The binder covers a patch of strands and adjoining loops on a cyanovirin-N domain-containing protein from Ceratobasidium theobromae. This surface mixes aromatic and small side chains with exposed backbone groups available for hydrogen bonding.

Target sequence: MHFTNLLAFAGASLVAVSGVQAANNFGTTCNSITMTSNNVLRASCRKVNGSYSTSTLDLNRCVVNNSGNLGCQSNGNYAYSCNYCGLVGSGSTTMSCQCSPGGHYTTLNLNNCVGNNDGSLTC

Starting 65-residue minibinder: QQDEEEQEIEDEGNEAYQQIRSNPGLSKEQKKKEQGQLQQEFLQVMREHLEKEKKKKKKKKKKKN

In silico complex, binder last:
């Protein structure tokens, strides 16, 4: 019995996922991933019919600043207290911000919060 | 979710940021320039860490016995 956290959690795990476990994971079906402002994510995402659709998402609907640390939370409104937000690299799904208090550097993998609903970014 | 190294990178970046901000020997323009350089270094270090973590996951799948 080792600390091998098995990737094959066969079912609901104790990880308190609010229905957003790997099922969100928009980076696996979307491309051209960019942020157009401090809080707006834009991507081209694959639809069920195989074509792609470009959409945007206000990440304030999905992300919270918890005392300087970004996390996933419905209507968390992180951008009211975070600045200089952007992806850590071209095509990355990880966002970096400097957040209150004190301009704290913090990052969040948006795959944890954001999914693709038939070509549209969602959380 | 966030590993210890990611937190250390953030902590080190924050410490460096505050040192620039509170340095009375720097003009406003010098502070802006150094903070921009720090941000670029922070992004680079974080990118490299995240890429290294991806490689570790690949090696676990291709474990050699």
């Amino acid at each position: 019995m080792h600390f091998t956290n098995l990737l094959a959690f066969a079912g609901a795990s104790l990880v308190a996922v609010s229905g957003v476990q790997a099922a969100n994971n928009f980076g696996t079906t979307c491309n051209s991933i960019t942020m157009t402002s401090n809080n707006v994510l834009r991507a081209s995402c694959r639809k069920v019919n195989g074509s792609y659709s470009t959409s945007t998402l206000d990440l304030n609907r999905c992300v919270v600043n918890n005392s300087g640390n970004l996390g996933c939370q419905s209507n968390g409104n992180y951008a009211y207290s975070c600045n200089y937000c952007g992806l850590v690299g071209s095509g990355s799904t990880t966002m970096s911000c400097q957040c209150s208090p004190g301009g704290h550097y913090t990052t969040l993998n948006l795959n944890n919060c954001v999914g693709n609903n038939d070509g549209s970014l969602t959380c | 979710q966030q590993d210890e190294e990611e937190q250390e990178i953030e902590d080190e970046g924050n410490e460096a940021y505050q040192q620039i901000r509170s340095n009375p020997g720097l003009s406003k323009e010098q502070k802006k320039k150094e903070q921009g350089q720090l941000q670029q270094e922070f992004l680079q270090v974080m990118r490299e860490h995240l890429e290294k973590e991806k490689k570790k996951k690949k090696k676990k799948k291709k474990k050699k016995n």

The binder's first helix lies along target residues G102 to T107, while its second runs from target Y105 toward V88, G89 and T94. All structures here are computed, and every verdict on binding rests on a prediction of the interface, not a measurement. Each mutant is built on and compared with the working design, meaning the best so far. Edits always refer to the binder.

## Mutant 1: Y17R+F42M+L50V

Binder Y17 only grazes target Q98, G102, G103 and Y105. F42 packs against target Y105 and T107, and L50 against T94. The calculations indicate that these edits strongly disfavor complex formation, so they are dropped. No reliable pose emerges. Replacing a ring with a flexible chain at 42 and shortening 50 could loosen the packing, but no edit can be blamed individually.

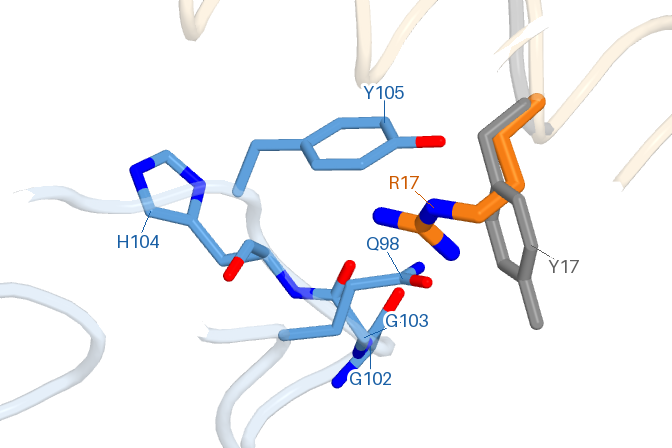
Y17R, laid onto the earlier pose near target Q98 and G102 to Y105, with the old side chain gray, the new one orange and target residues blue. Only one of the repeated predictions is pictured each time, with dashes for its possible hydrogen bonds; the text goes by what most predictions agree on, which may be fewer bonds.

## Mutant 2: Q39M

Binder Q39, on the second helix, brushes target Y84 and Y105. Carrying Q39M, the design probably binds about as well as before, and glutamine stays. The pose shifts and methionine packs against target Y84, Q98 and Y105, so extra contact alone does not seem to be enough.

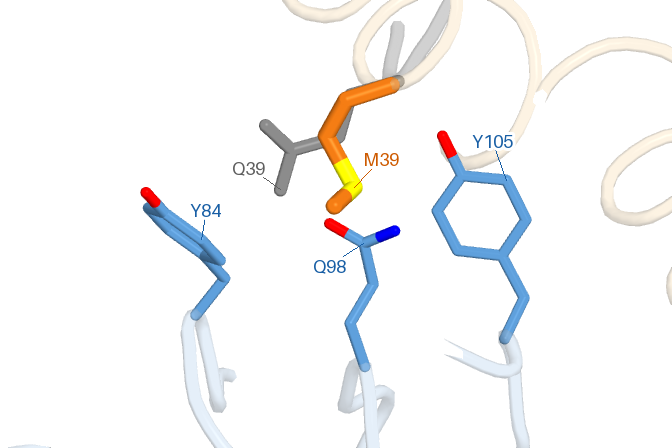
Q39M beside target Y84, Q98 and Y105.

## Mutant 3: Q39F

The same glutamine, lightly touching target Y84 and Y105, now becomes phenylalanine. The call for Q39F is that predicted binding goes down, and the edit is discarded. A ring might seem a natural partner for tyrosines, but there is no trustworthy pose to show what goes against it.

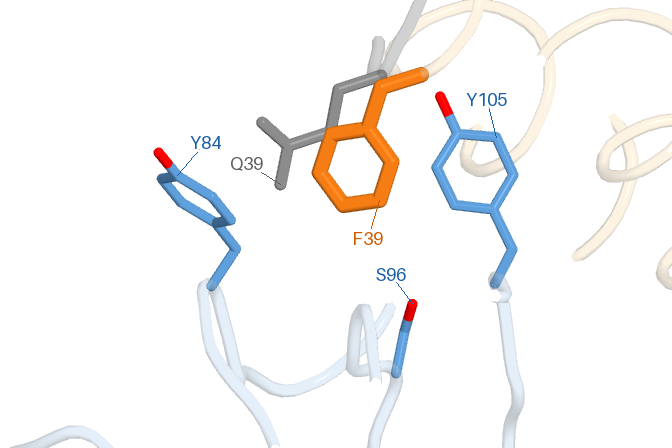
Q39F near target Y84, S96 and Y105.

## Mutant 4: G13A

Binder G13, in the first helix, makes only glancing contact with target Y105. Checked in silico, G13A looks like an upgrade, and it joins the working design. The pose adjusts and the new methyl group packs on Y105. It plausibly fills a small gap, and alanine also supports a helix better than glycine does.

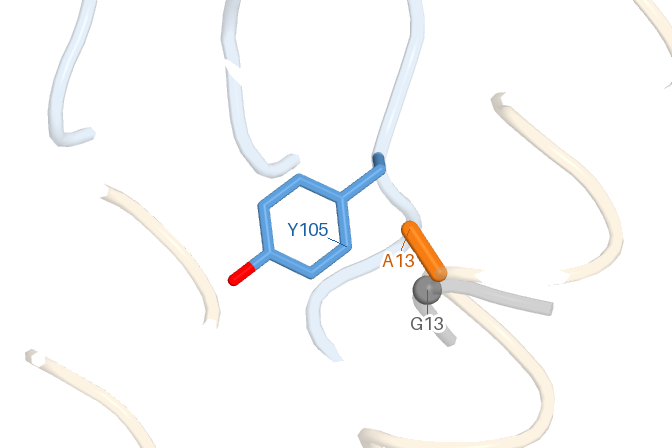
G13A next to target Y105.

## Mutant 5: N14R

Binder N14 packs against target H104 and Y105, hydrogen bonding to H104 and to the Y105 backbone. The predicted effect of N14R is highly unfavorable, so asparagine stays. The model cannot place the binder with confidence. A short amide suits a closely approaching strand, and arginine probably holds its polar groups too far out to do the same job.

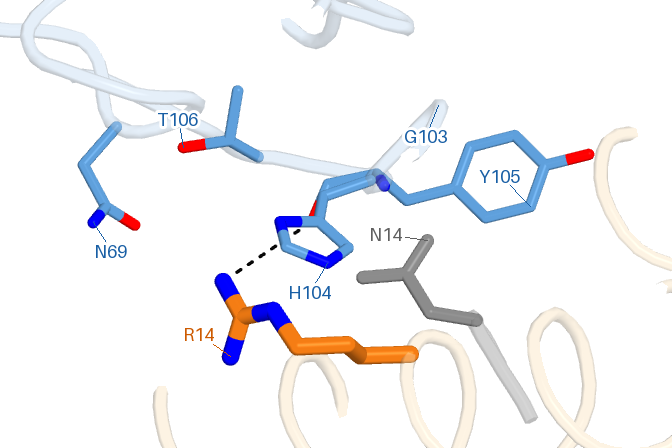
N14R among target N69 and G103 to T106.

## Mutant 6: L43M+R47I+L50M

Binder L43 rests on target V88, and L50 on T94. R47 lies against target V88 and G89 and hydrogen bonds to the V88 backbone. This combination likely disfavors complex formation by a wide margin and is set aside. No dependable pose remains. All the new side chains are hydrophobic, which suggests that greasiness alone does not satisfy this end of the site.

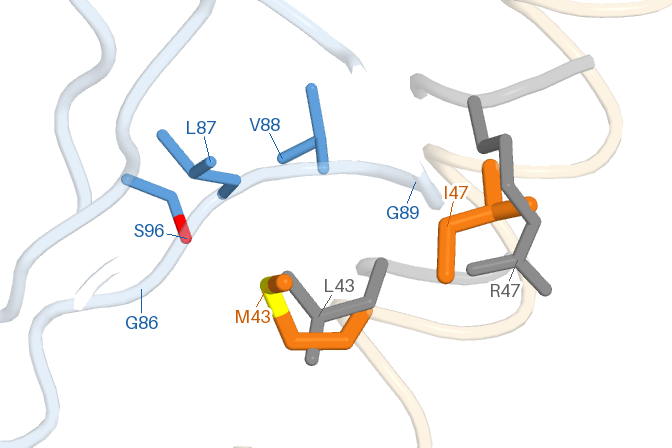
R47I and L43M near target G86 to G89 and S96.

## Mutant 7: F42I

Binder F42 sits against target Y105 and T107. According to the calculations, F42I heavily disfavors complex formation, and phenylalanine is retained. The binder has no convincing placement. Isoleucine is hydrophobic too, so the site probably needs the ring's reach and flat face. That would also fit the result with methionine here in mutant 1.

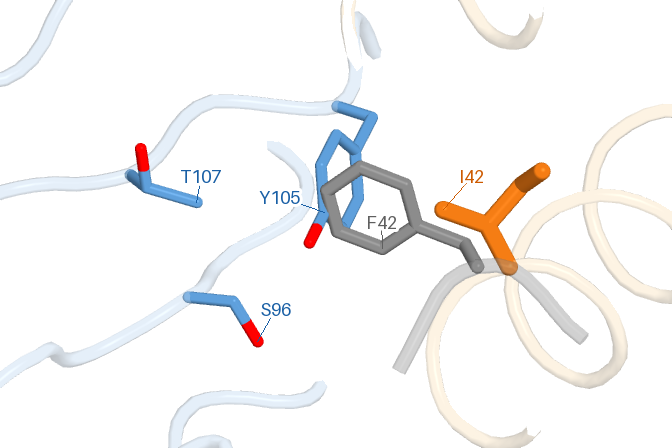
F42I near target S96, Y105 and T107.

## Mutant 8: Y17S+L43I+L50P

In the working design, binder Y17 packs on target G103 and Y105, L43 on V88, and L50 on T94. With these edits, the design is probably a far weaker binder, and none is kept. The pose becomes uncertain. Proline is an obvious suspect because it disrupts helical hydrogen bonding, though the other edits may contribute.

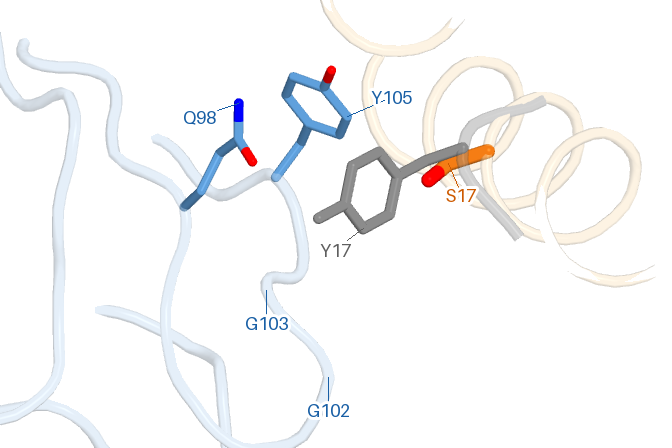
Y17S near target Q98, G102, G103 and Y105.

## Mutant 9: Y17N+Q18D+R21K

Binder Y17 lies on target G103 and Y105, while Q18 and R21 each hydrogen bond to the backbone of target G102. Here the call is that predicted binding goes up, and the whole set is carried forward. N17 still packs on Y105 and K21 keeps the bond to G102, but D18 has no lasting target contact. These contacts do not explain the gain, although they show that a large ring at 17 is dispensable in this combination.

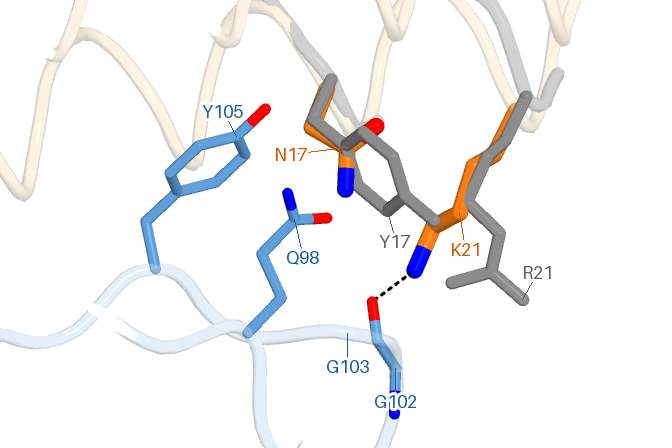
Y17N and R21K beside target Q98, G102, G103 and Y105.

## Mutant 10: Q39R

Binder Q39 now packs on target Y105 and hydrogen bonds to it through the binder's backbone. In silico, Q39R looks like an improvement, and it enters the working design. Arginine keeps those interactions, reaches target Y84 and hydrogen bonds to Q98. Binder R47 also regains packing on target V88. Length combined with a hydrogen bond donor may be what helps, since methionine and phenylalanine offer no such donor, though they were tried in an earlier background.

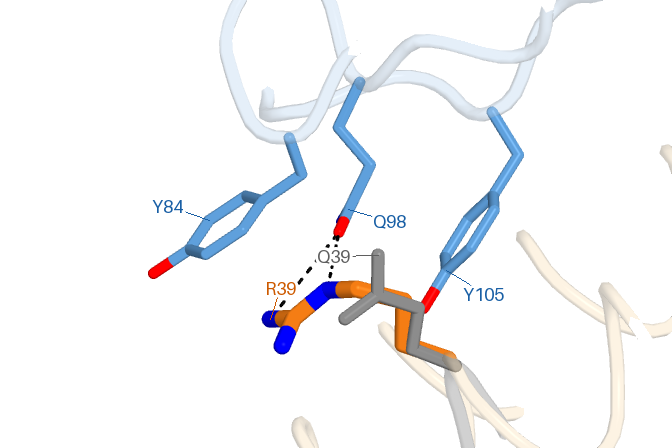
Q39R with target Y84, Q98 and Y105, the old binder laid onto the new pose.

## Mutant 11: E10Y

Binder E10 packs on target T106 and hydrogen bonds to both the side chain and backbone of T107. The modelled effect of E10Y on binding is very unfavorable, so glutamate stays. Tyrosine packs on T106 and T107 and still bonds to T107, but the bond to the target backbone disappears, as does binder Q2's bond to T107. Those losses need not be the whole cause, as the bulky ring may simply sit poorly against this strand.

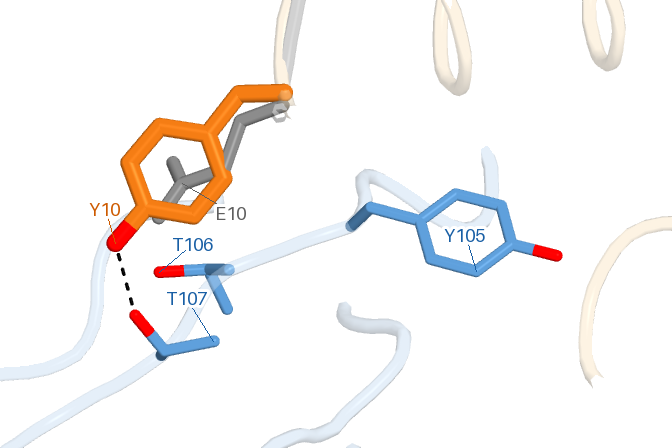
E10Y beside target Y105, T106 and T107.

## Mutant 12: R39W+R47Y+K58A

Binder R39 packs on target Y84 and Y105, with hydrogen bonds to Q98 and, from its backbone, Y105. R47 contacts target V88 and G89 and bonds to the V88 backbone, while K58 has no steady partner on the target. Together the edits likely favor complex formation, and all are adopted.

In a shifted pose, W39 spreads over target Y84, S96, C97, Q98 and Y105, and Y47 covers V88 and G89. The hydrogen bonds at those positions are gone, and A58 stays clear of the target. Binder M46 and L50 take over from L43 against target V88. Broader packing may outweigh the lost bonds, but the credit cannot be divided among the edits.

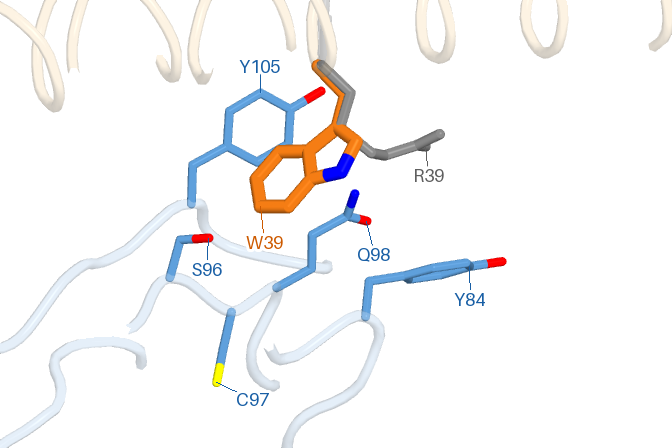
R39W against target Y84, S96 to Q98 and Y105, the old binder laid onto the new pose.

## Mutant 13: A13Y+N14L+E34I

Binder A13 packs on target F3 and Y105, and E34 on target M1. N14 packs and hydrogen bonds along target H104 and Y105. The calculations point to much poorer complex formation, and the working design stands. No credible pose is found. Tyrosine could overfill the space at 13, and leucine cannot make asparagine's side-chain hydrogen bonds, but neither explanation is isolated here.

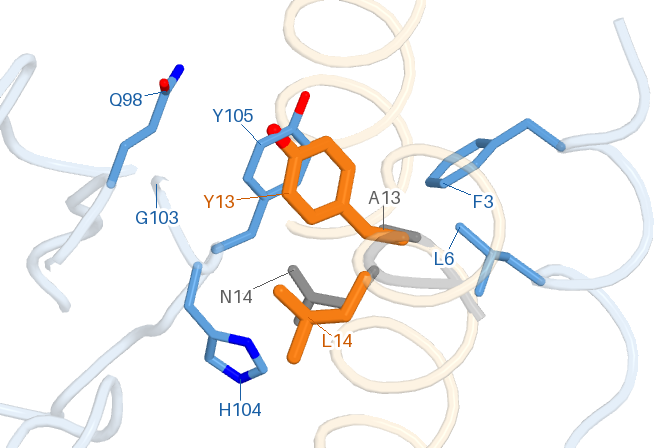
A13Y and N14L, laid onto the earlier pose near target F3, L6, Q98 and G103 to Y105.

## Mutant 14: Q40R

Binder Q40 has no persistent contact with the target. Carrying Q40R, the design is probably a weaker binder, so the edit is left out. The pose moves, yet arginine finds no steady partner either, leaving the decline unexplained by its contacts.

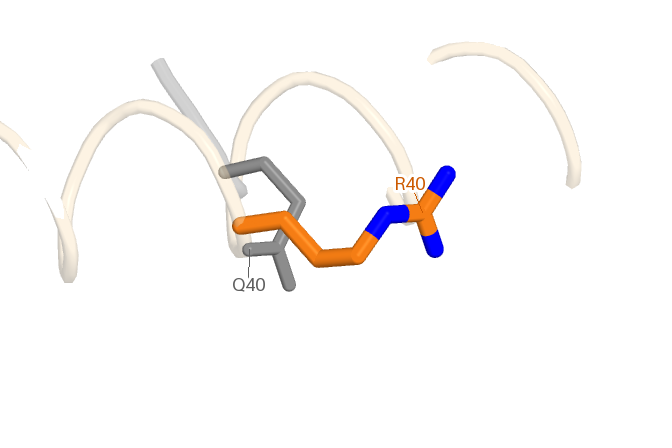
Q40R, with no target residue close enough to draw.

## Mutant 15: K60E

Binder K60 sits in the lysine-rich end of the second helix, off the interface. For K60E, predicted binding is flat, and lysine remains. The pose shifts, but glutamate also stays away from the target, which probably explains why the charge reversal matters so little.

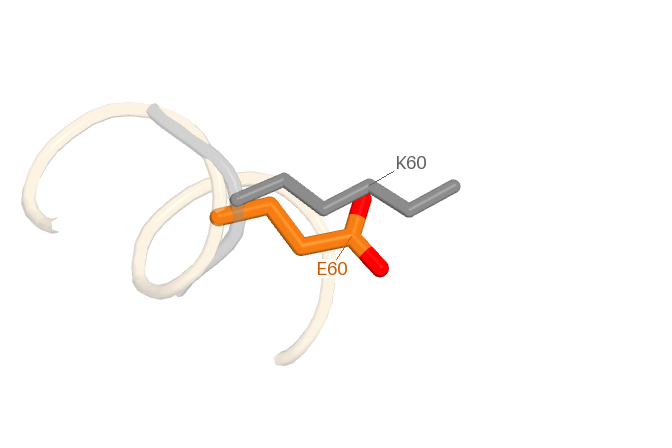
K60E, with no target residue within drawing range.

## Mutant 16: Q1S+E10V+W39R

Binder Q1 skims target N112, E10 packs on T106 and bonds to T107, and W39 covers Y84, S96 to Q98 and Y105. Checked computationally, the set looks like a wash and is not adopted.

The pose shifts, S1 makes no steady contact, and V10 packs on target Y105 without bonding to T107. R39 packs on Y84 and restores its hydrogen bonds to Q98 and Y105. Binder Q2 and M46 lose target T107, and L50 loses V88. Gains and losses may cancel, but the polar links to T107 appear replaceable in this setting.

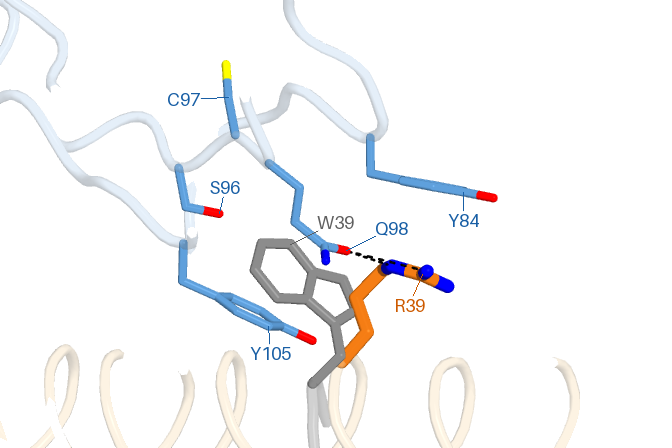
W39R beside target Y84, S96 to Q98 and Y105.

## The resulting design

The best design overall is mutant 12, which differs from the start by G13A+Y17N+Q18D+R21K+Q39W+R47Y+K58A. It is predicted to bind far better than the starting design, with a confidently modelled interface.

Final sequence: QQDEEEQEIEDEANEANDQIKSNPGLSKEQKKKEQGQLWQEFLQVMYEHLEKEKKKKAKKKKKKN

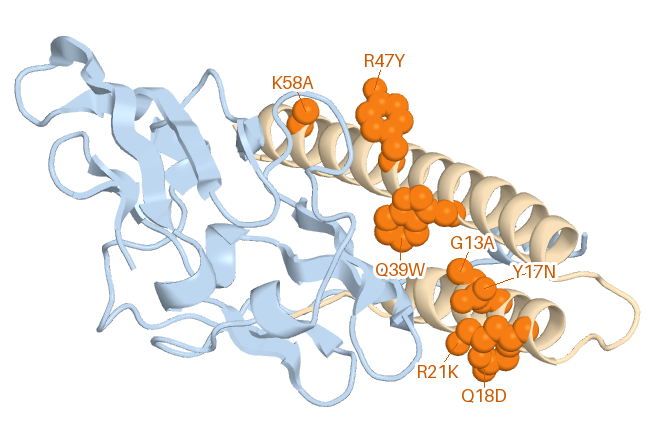
The whole final complex, with the target pale blue, the binder pale orange and side chains that differ from the start as orange spheres.

## What this target wants

The predictions favor a binder that surrounds target Y105, here with A13, N14, N17, L38, W39 and F42. Binder A13, L38 and F42 also meet target F3. The clearest preferences, each backed by a single edit, are alanine over glycine at 13, the short hydrogen-bonding asparagine at 14, and the phenylalanine ring at 42.

At binder position 39, the models favor a large side chain reaching target Y84 and Q98. Arginine helps on its own and tryptophan works within a combination, whereas methionine is neutral and phenylalanine unfavorable in an earlier background. Around the edges, binder E10 bonds to target T107, K21 bonds to the G102 backbone, and M46, Y47 and L50 supply nonpolar packing around V88. Valine can stand in at 10 alongside other edits.

The predictions argue against tyrosine at 10, arginine at 14 or 40, and isoleucine at 42. Bulk at 13 and replacements for L43 or L50, especially a helix-breaking proline, also deserve caution, though those appear only in mutants with several edits.